# A helical minibinder against a Bacteroidota acyltransferase

The starting design is a 67-residue minibinder that lays two helices against an acyltransferase from Bacteroidota. All structures and effects described here come from computation, and none has been measured.

Target sequence: MNKFLAQIFLRIMGWHVIGGIPKDLKKAVIVCAPHTSNWDFPLALASFQIRGLKLNYFIKKSWFFFPLNFFFSATGGIPIDRSKSNGLIAEMISKMKQSDRMIVAIPAEGTRARVKVWKKGFYLIAKGADVPVLMGFVDYKRKEAGFSSPIYLTGNFDEDMKKIQFFFKDKTPCYPEKYNPHIF

Starting design: SELLKKLIKLVIDLTPIFVAGFIKQYEKIKKKGPDNDEKAEEVKEQMEIFLEPSSEILRRLIKKLNQ

The binder's first helix brings Phe18, Phe22 and Gln25 to a hydrophobic patch formed by target Trp63, Phe65, Pro67 and Leu68. On its second helix, Phe50 joins that patch, while Glu42 and Gln46 hydrogen-bond to target Ser62. Further along, binder Ile49, Glu52, Pro53 and Glu56 cover the region around target Asn38 and Trp39. Binder Ile57, Arg60, Leu61 and Lys64 then reach a target helix bearing Phe9, Ile12 and Met13. Substitutions are always in the binder, and each mutant is made from the best design so far.

1. Predicted affinity after Leu7→Phe/Phe18→Gln/Glu42→Asn/Phe50→Gln is greatly reduced, and the mutant cannot be placed reliably on the target. Phe18 had covered target Pro67 and Leu68, and Phe50 had met target Trp63, Leu68, Phe71 and Phe72. Polar amides are poor partners for such a surface and are the likeliest cause. The mutant also alters Glu42, a hydrogen-bond partner of target Ser62, and enlarges Leu7, which had grazed target Ile8.

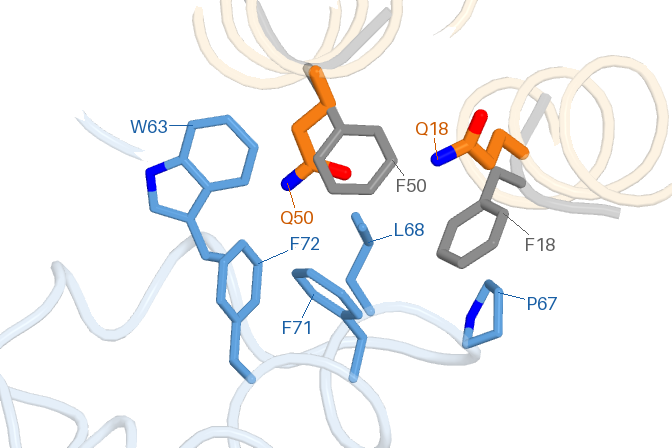
Phe50→Gln and Phe18→Gln overlaid on the earlier pose near target Trp63, Pro67, Leu68, Phe71 and Phe72, with old side chains gray, new ones orange and target residues blue. Here and below, any dashes link polar atoms that lie close in one sampled model; the description keeps to bonds found in a majority of the models.

2. Relative to the starting design, Phe18→Met/Gln46→Gly/Glu48→Lys/Phe50→Val is predicted to weaken the association severely. No dependable pose emerges. Methionine and valine keep the two phenylalanine sites nonpolar but lack their broad rings. Glycine removes the side chain that bonded to target Ser62 and tends to destabilize a helix, while lysine reverses a charge near target Asn38. Any of these could contribute.

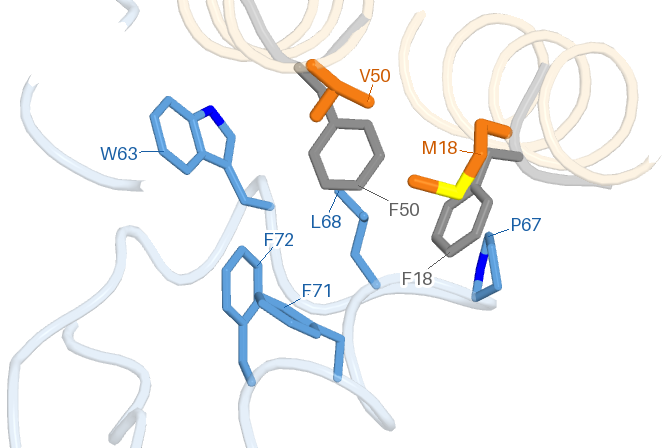
Phe50→Val and Phe18→Met beside target Trp63, Pro67, Leu68, Phe71 and Phe72.

3. With Ile17→Phe/Glu48→Tyr present, the binder's hold is expected to loosen sharply, leaving its position uncertain. Both original residues lie at the rim, Ile17 just reaching target Pro67 and Glu48 just reaching target Asn38. Aromatic rings may be too bulky there, but such faint contacts do not explain so large a loss.

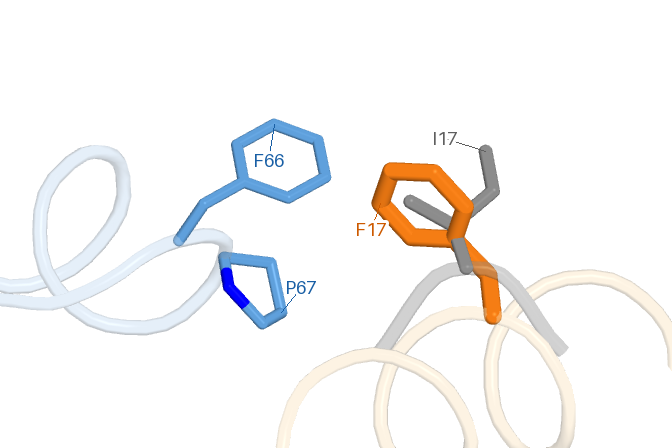
Ile17→Phe near target Phe66 and Pro67.

4. For Glu52→Asp/Leu61→Asn, modelled binding deteriorates greatly, with no trustworthy placement. Glu52 had hydrogen-bonded to target Asn38, and aspartate offers the same charge with a shorter reach. Leu61 had rested against target Ile12, a nonpolar neighbor ill suited to asparagine. Both new residues also form helices less readily.

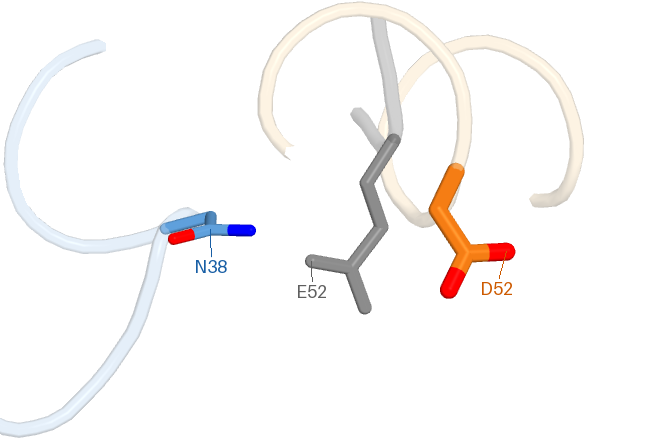
Glu52→Asp overlaid on the earlier pose, next to target Asn38.

5. Computed affinity after Gln46→Glu/Glu56→Ala falls steeply, and the arrangement of the complex becomes unclear. Gln46 had bonded to target Ser62 while lying against target Trp63. Glutamate keeps its shape but puts a charge beside the aromatic ring, where shedding water may be costly. Alanine removes most of the side chain with which Glu56 covered target Trp39.

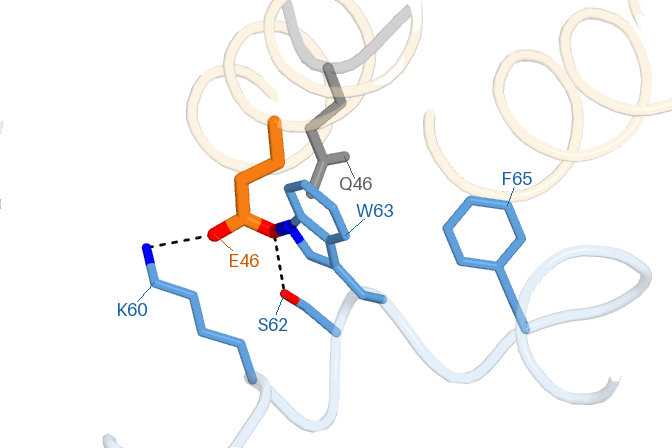
Gln46→Glu among target Lys60, Ser62, Trp63 and Phe65.

6. Against the starting design, Phe18→Met/Ile49→Tyr is predicted to weaken the association greatly. The mutant finds no convincing pose. Ile49 had fitted among target Asn38, Trp63 and Arg112, where a tyrosine ring may not have room. Position 18 also gives up its ring over target Pro67 and Leu68, so the loss cannot be assigned to either change.

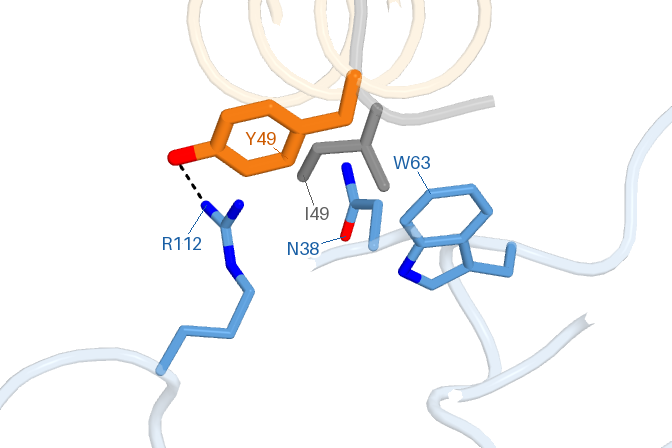
Ile49→Tyr beside target Asn38, Trp63 and Arg112.

7. Provided Asp35→Ala/Pro53→Met is present, the hold is expected to tighten greatly, and this mutant becomes the best design so far. Pro53 had touched target Trp39 and Pro42, whereas Met53 lies against target Asn38 and Trp39. Methionine supplies a flexible nonpolar chain and restores the backbone NH that proline lacks, probably regularizing the second helix. Position 35 has no lasting target contact in either form, though alanine may help the fold, and the two effects are not separated.

   Contacts also shift elsewhere. Binder Leu7 settles against target Ile8, and binder Gln25 and Arg60 gain hydrogen bonds to the backbone of target Ser62 and Ile12, respectively. Binder Phe22 leaves target Trp63, and binder Glu42 and Gln46 lose their bonds to target Ser62, which therefore appear dispensable.

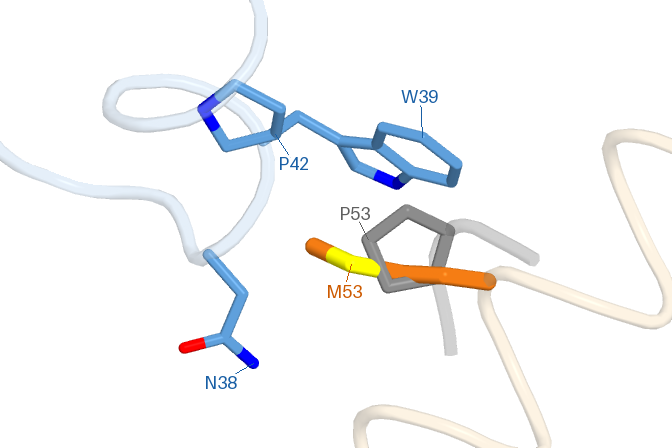
Pro53→Met beside target Asn38, Trp39 and Pro42.

8. With Leu7→Met/Phe22→Leu, predicted binding deteriorates greatly versus the new best design. Met7 keeps the contact with target Ile8. Leu22 still meets target Phe65 but no longer reaches target Leu68, and binder Gln25 loses its bond to the target Ser62 backbone. The pattern suggests that position 22 needs the span of a phenylalanine ring.

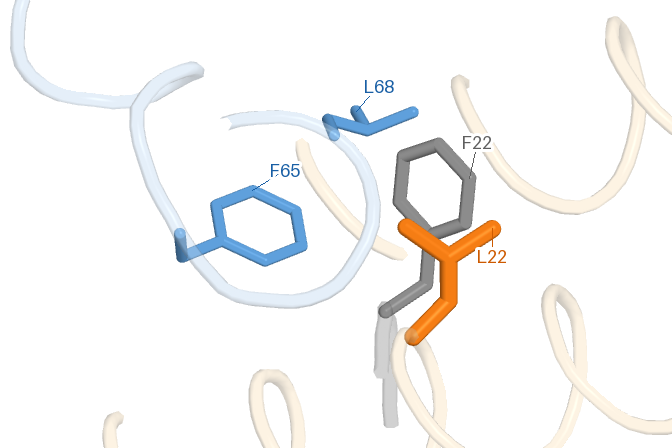
Phe22→Leu beside target Phe65 and Leu68.

9. Modelled affinity after Gly21→Leu/Gln46→Leu/Arg60→Ser/Leu61→Asp is far lower, and the binder has no settled position. Gly21 had passed close to target Phe65, Phe66 and Pro67, where leucine may crowd the surface. Serine cannot match the reach of Arg60 to the backbone of target Ile12 and Met13, and aspartate brings a charge to the nonpolar side chain of that isoleucine. Leu46 seems chemically reasonable beside target Trp63, but its effect is masked.

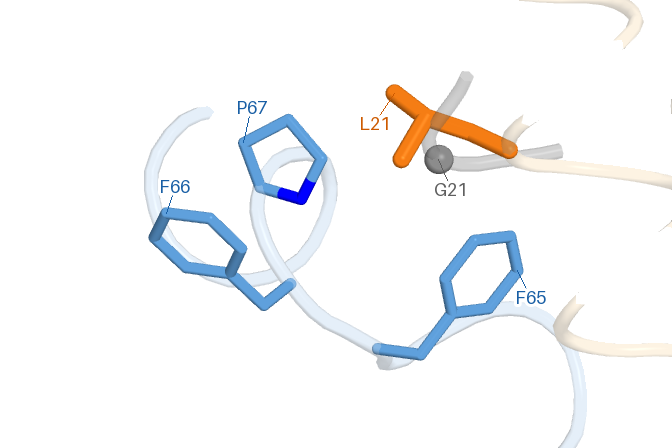
Gly21→Leu near target Phe65, Phe66 and Pro67.

10. Relative to the best design so far, Gln25→Met/Glu56→Phe is predicted to weaken the association severely. No reliable complex results. Gln25 had both leaned on target Phe65 and bonded to the backbone of target Ser62, and methionine can imitate only the nonpolar role. Phenylalanine might seem a natural partner for target Trp39, which Glu56 had covered, but no benefit is evident in this pairing.

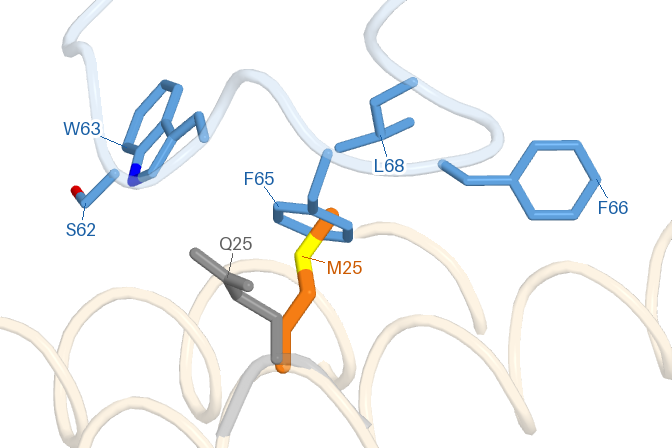
Gln25→Met overlaid on the earlier pose, near target Ser62, Trp63 and Phe65.

11. Once Arg60→Tyr/Lys64→Arg is introduced, the hold is expected to loosen greatly. Tyr60 still lies against target Ile12 and Met13, but keeps only the backbone hydrogen bond to the former. Arg64 merely brushes target Arg11 and Ile12, where lysine had sat firmly against the isoleucine. Binder Leu7, Met53 and Ile57 lose contact with target Ile8, Trp39 and Phe9, respectively. New contacts from binder Ile17 to target Pro67, and from binder Glu56 and Ile57 to target Trp39, apparently do not compensate.

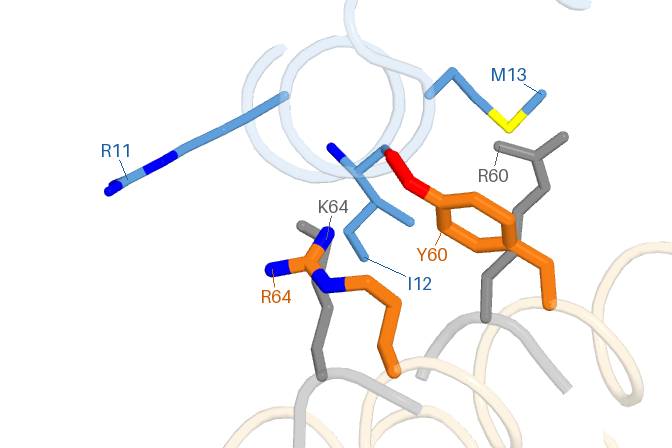
Arg60→Tyr and Lys64→Arg beside target Arg11, Ile12 and Met13.

12. For Ile17→Ala/Phe22→Tyr/Glu42→Ile/Glu56→Gln, computed binding deteriorates greatly, and the pose shifts. Tyr22 meets target Pro67 instead of Phe65 and Leu68, perhaps because its hydroxyl suits the original nonpolar site poorly. Ala17 loses touch with the target, and Ile42 trades a salt bridge with target Lys60 for contact with target Ser62. Although Gln56 gains a hydrogen bond to target Trp39, binder Phe18 leaves target Leu68 and binder Gln25 leaves target Ser62 and Phe65. Binder Arg60 also ends up near the like charge of target Lys143.

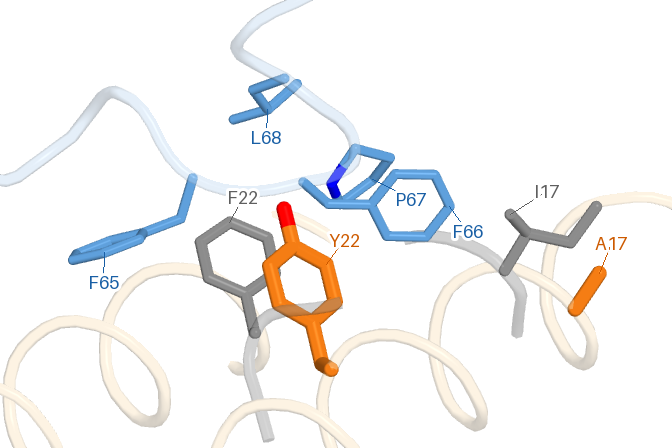
Phe22→Tyr and Ile17→Ala beside target Phe65, Phe66, Pro67 and Leu68.

13. Predicted affinity after Leu7→Phe/Phe18→Ala/Ile29→Ser/Glu56→Val is reduced. Phe7 adds target Leu5 to the contact with Ile8, Val56 stays against target Trp39, and binder Ile17 closes on target Phe66. However, Ala18 loses target Leu68 and scarcely reaches Pro67, Ser29 gives up a light touch on target Ser62, and binder Gln25 loses its backbone bond there. Removing the ring at position 18 plausibly outweighs the gains.

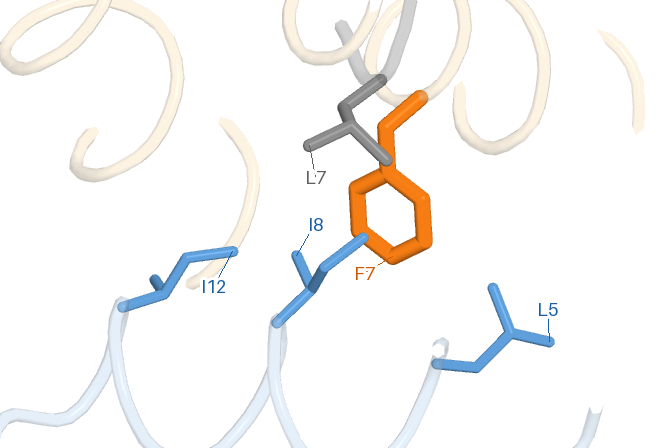
Leu7→Phe beside target Leu5, Ile8 and Ile12.

14. Compared with the best design so far, Gln25→Asn/Gln46→Arg/Ile49→Val/Arg60→Trp is predicted to weaken the association greatly. The pose is left unresolved. Asparagine and valine shorten side chains that had reached target Ser62 and Asn38, respectively, and arginine puts a charge beside target Trp63. Tryptophan, for all its surface, is unlikely to reproduce the bonds from Arg60 to the backbone of target Ile12 and Met13.

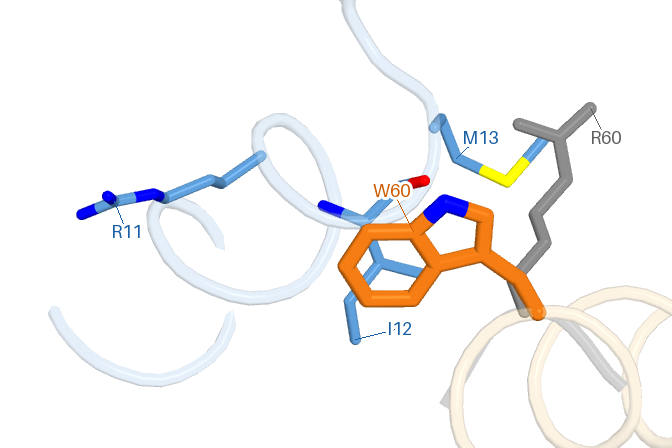
Arg60→Trp overlaid on the earlier pose, near target Arg11, Ile12 and Met13.

15. If Ile17→Val/Gln25→His/Ile49→Val/Met53→Asn is present, the hold is expected to loosen sharply, with no credible placement. Asparagine replaces the long nonpolar chain lying against target Asn38 and Trp39 with a short polar one. The valines trim side chains near target Pro67 and Asn38, and histidine changes the geometry of the group that bonded to target Ser62. These losses may accumulate.

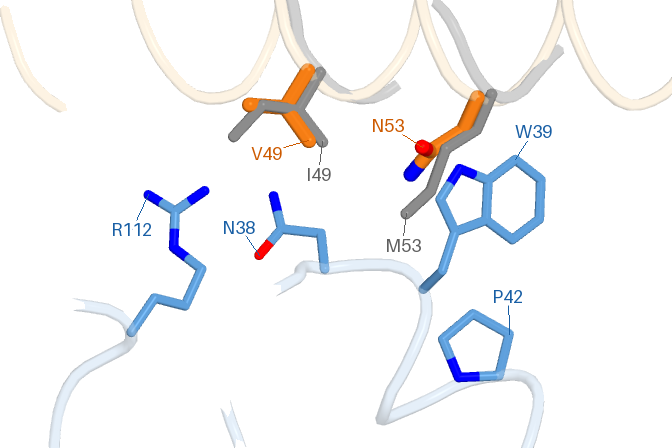
Met53→Asn and Ile49→Val near target Asn38, Trp39, Pro42 and Arg112.

16. With Glu56→Asp/Ile57→Thr, modelled binding deteriorates greatly and the binder's position is again in doubt. Aspartate has less chain to lay against target Trp39, and threonine introduces a hydroxyl where Ile57 had met target Phe9. Though the substitutions look conservative, both reduce nonpolar surface and helical preference in adjacent positions.

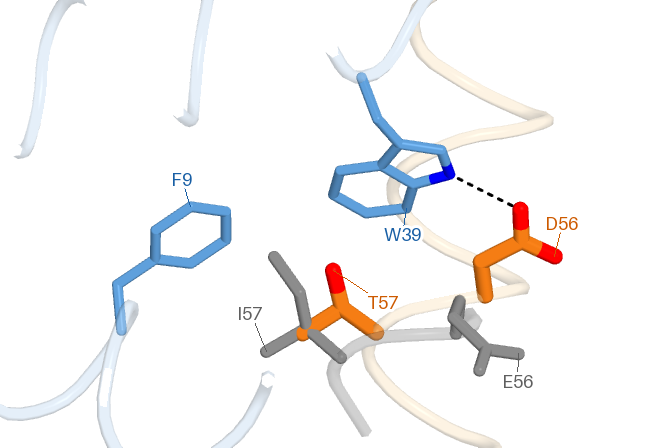
Glu56→Asp and Ile57→Thr beside target Phe9 and Trp39.

17. Computed affinity after Met53→Glu/Ile57→Met drops steeply, and no pose is well supported. Glutamate favors helices and is nearly as long as methionine, but places a charge against target Trp39. This hints that position 53 needs nonpolar character as well as a regular backbone. The inference is tentative, since Met57 may also fit target Phe9 less well than isoleucine does.

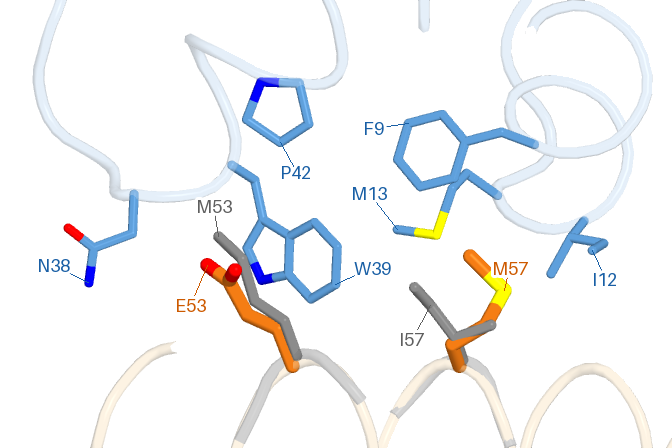
Met53→Glu and Ile57→Met overlaid on the earlier pose, near target Phe9, Ile12, Asn38 and Trp39.

18. Relative to the best design so far, Glu27→Asn/Val43→Tyr/Gln46→Val/Lys64→Trp is predicted to strengthen the association, and the substitutions are kept. Val43 had only skimmed target Ser62 and Phe65, whereas Tyr43 lies against target Trp63 and Phe65 and hydrogen-bonds to the Ser62 backbone. Trp64 extends the old contact with target Ile12 to Ile8 and Arg11. Val46 maintains contact with target Trp63, and position 27 stays clear of the target.

    Binder Ile17 also closes on target Phe66 and Pro67, and binder Phe22 regains target Trp63. In exchange, binder Gln25 and Arg60 lose their backbone bonds to target Ser62 and Met13, respectively. The new rings are the likeliest source of the gain, although neither is tested alone.

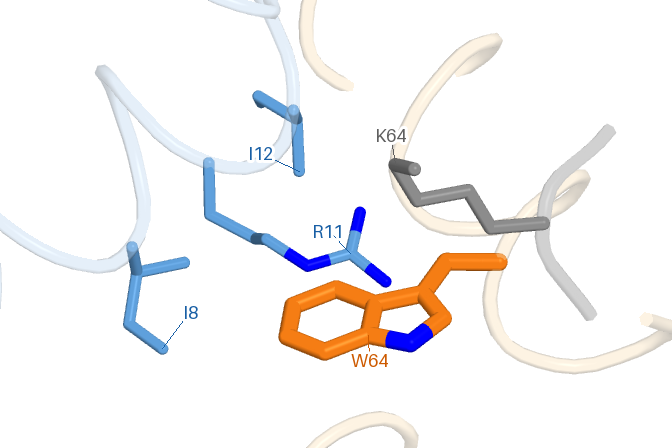
Lys64→Trp beside target Ile8, Arg11 and Ile12.

The best design overall is mutant 18, which carries Glu27→Asn/Asp35→Ala/Val43→Tyr/Gln46→Val/Pro53→Met/Lys64→Trp. Its interface is modelled with confidence, and its predicted binding is far better than that of the starting design.

Final design: SELLKKLIKLVIDLTPIFVAGFIKQYNKIKKKGPANDEKAEEYKEVMEIFLEMSSEILRRLIKWLNQ

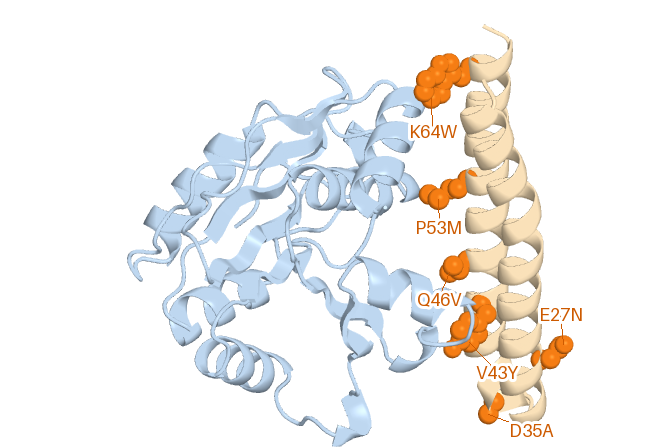
The final complex, with the target pale blue, the binder pale orange and side chains that differ from the start shown as orange spheres.

The predictions favor a binder that covers three largely nonpolar regions of this target, though each preference is inferred from combined substitutions. Around target Trp63 and Phe65 to Leu68, they favor phenylalanine at binder positions 18 and 22, supported by Ile17, Gln25 and a compact Val46. Tyrosine at position 43 adds both a ring and a hydrogen bond to the target backbone.

At target Asn38 and Trp39, the favored binder residues are Ile49, a flexible nonpolar Met53 and Glu56 with its full-length side chain. Along the target helix from Phe4 to Met13, they are aliphatic residues at binder positions 3, 7, 57 and 61, a broad tryptophan at 64, and arginine at 60 to reach the backbone of target Ile12.

The predictions disfavor smaller or more polar replacements for binder Phe18, Phe22 and Phe50, proline at position 53, and polar or charged groups at 53, 57 and 61. Added bulk is no general remedy, since mutants with larger residues at binder positions 17, 21 or 49 fare poorly. Individual hydrogen bonds appear exchangeable, provided the nonpolar surface stays well covered.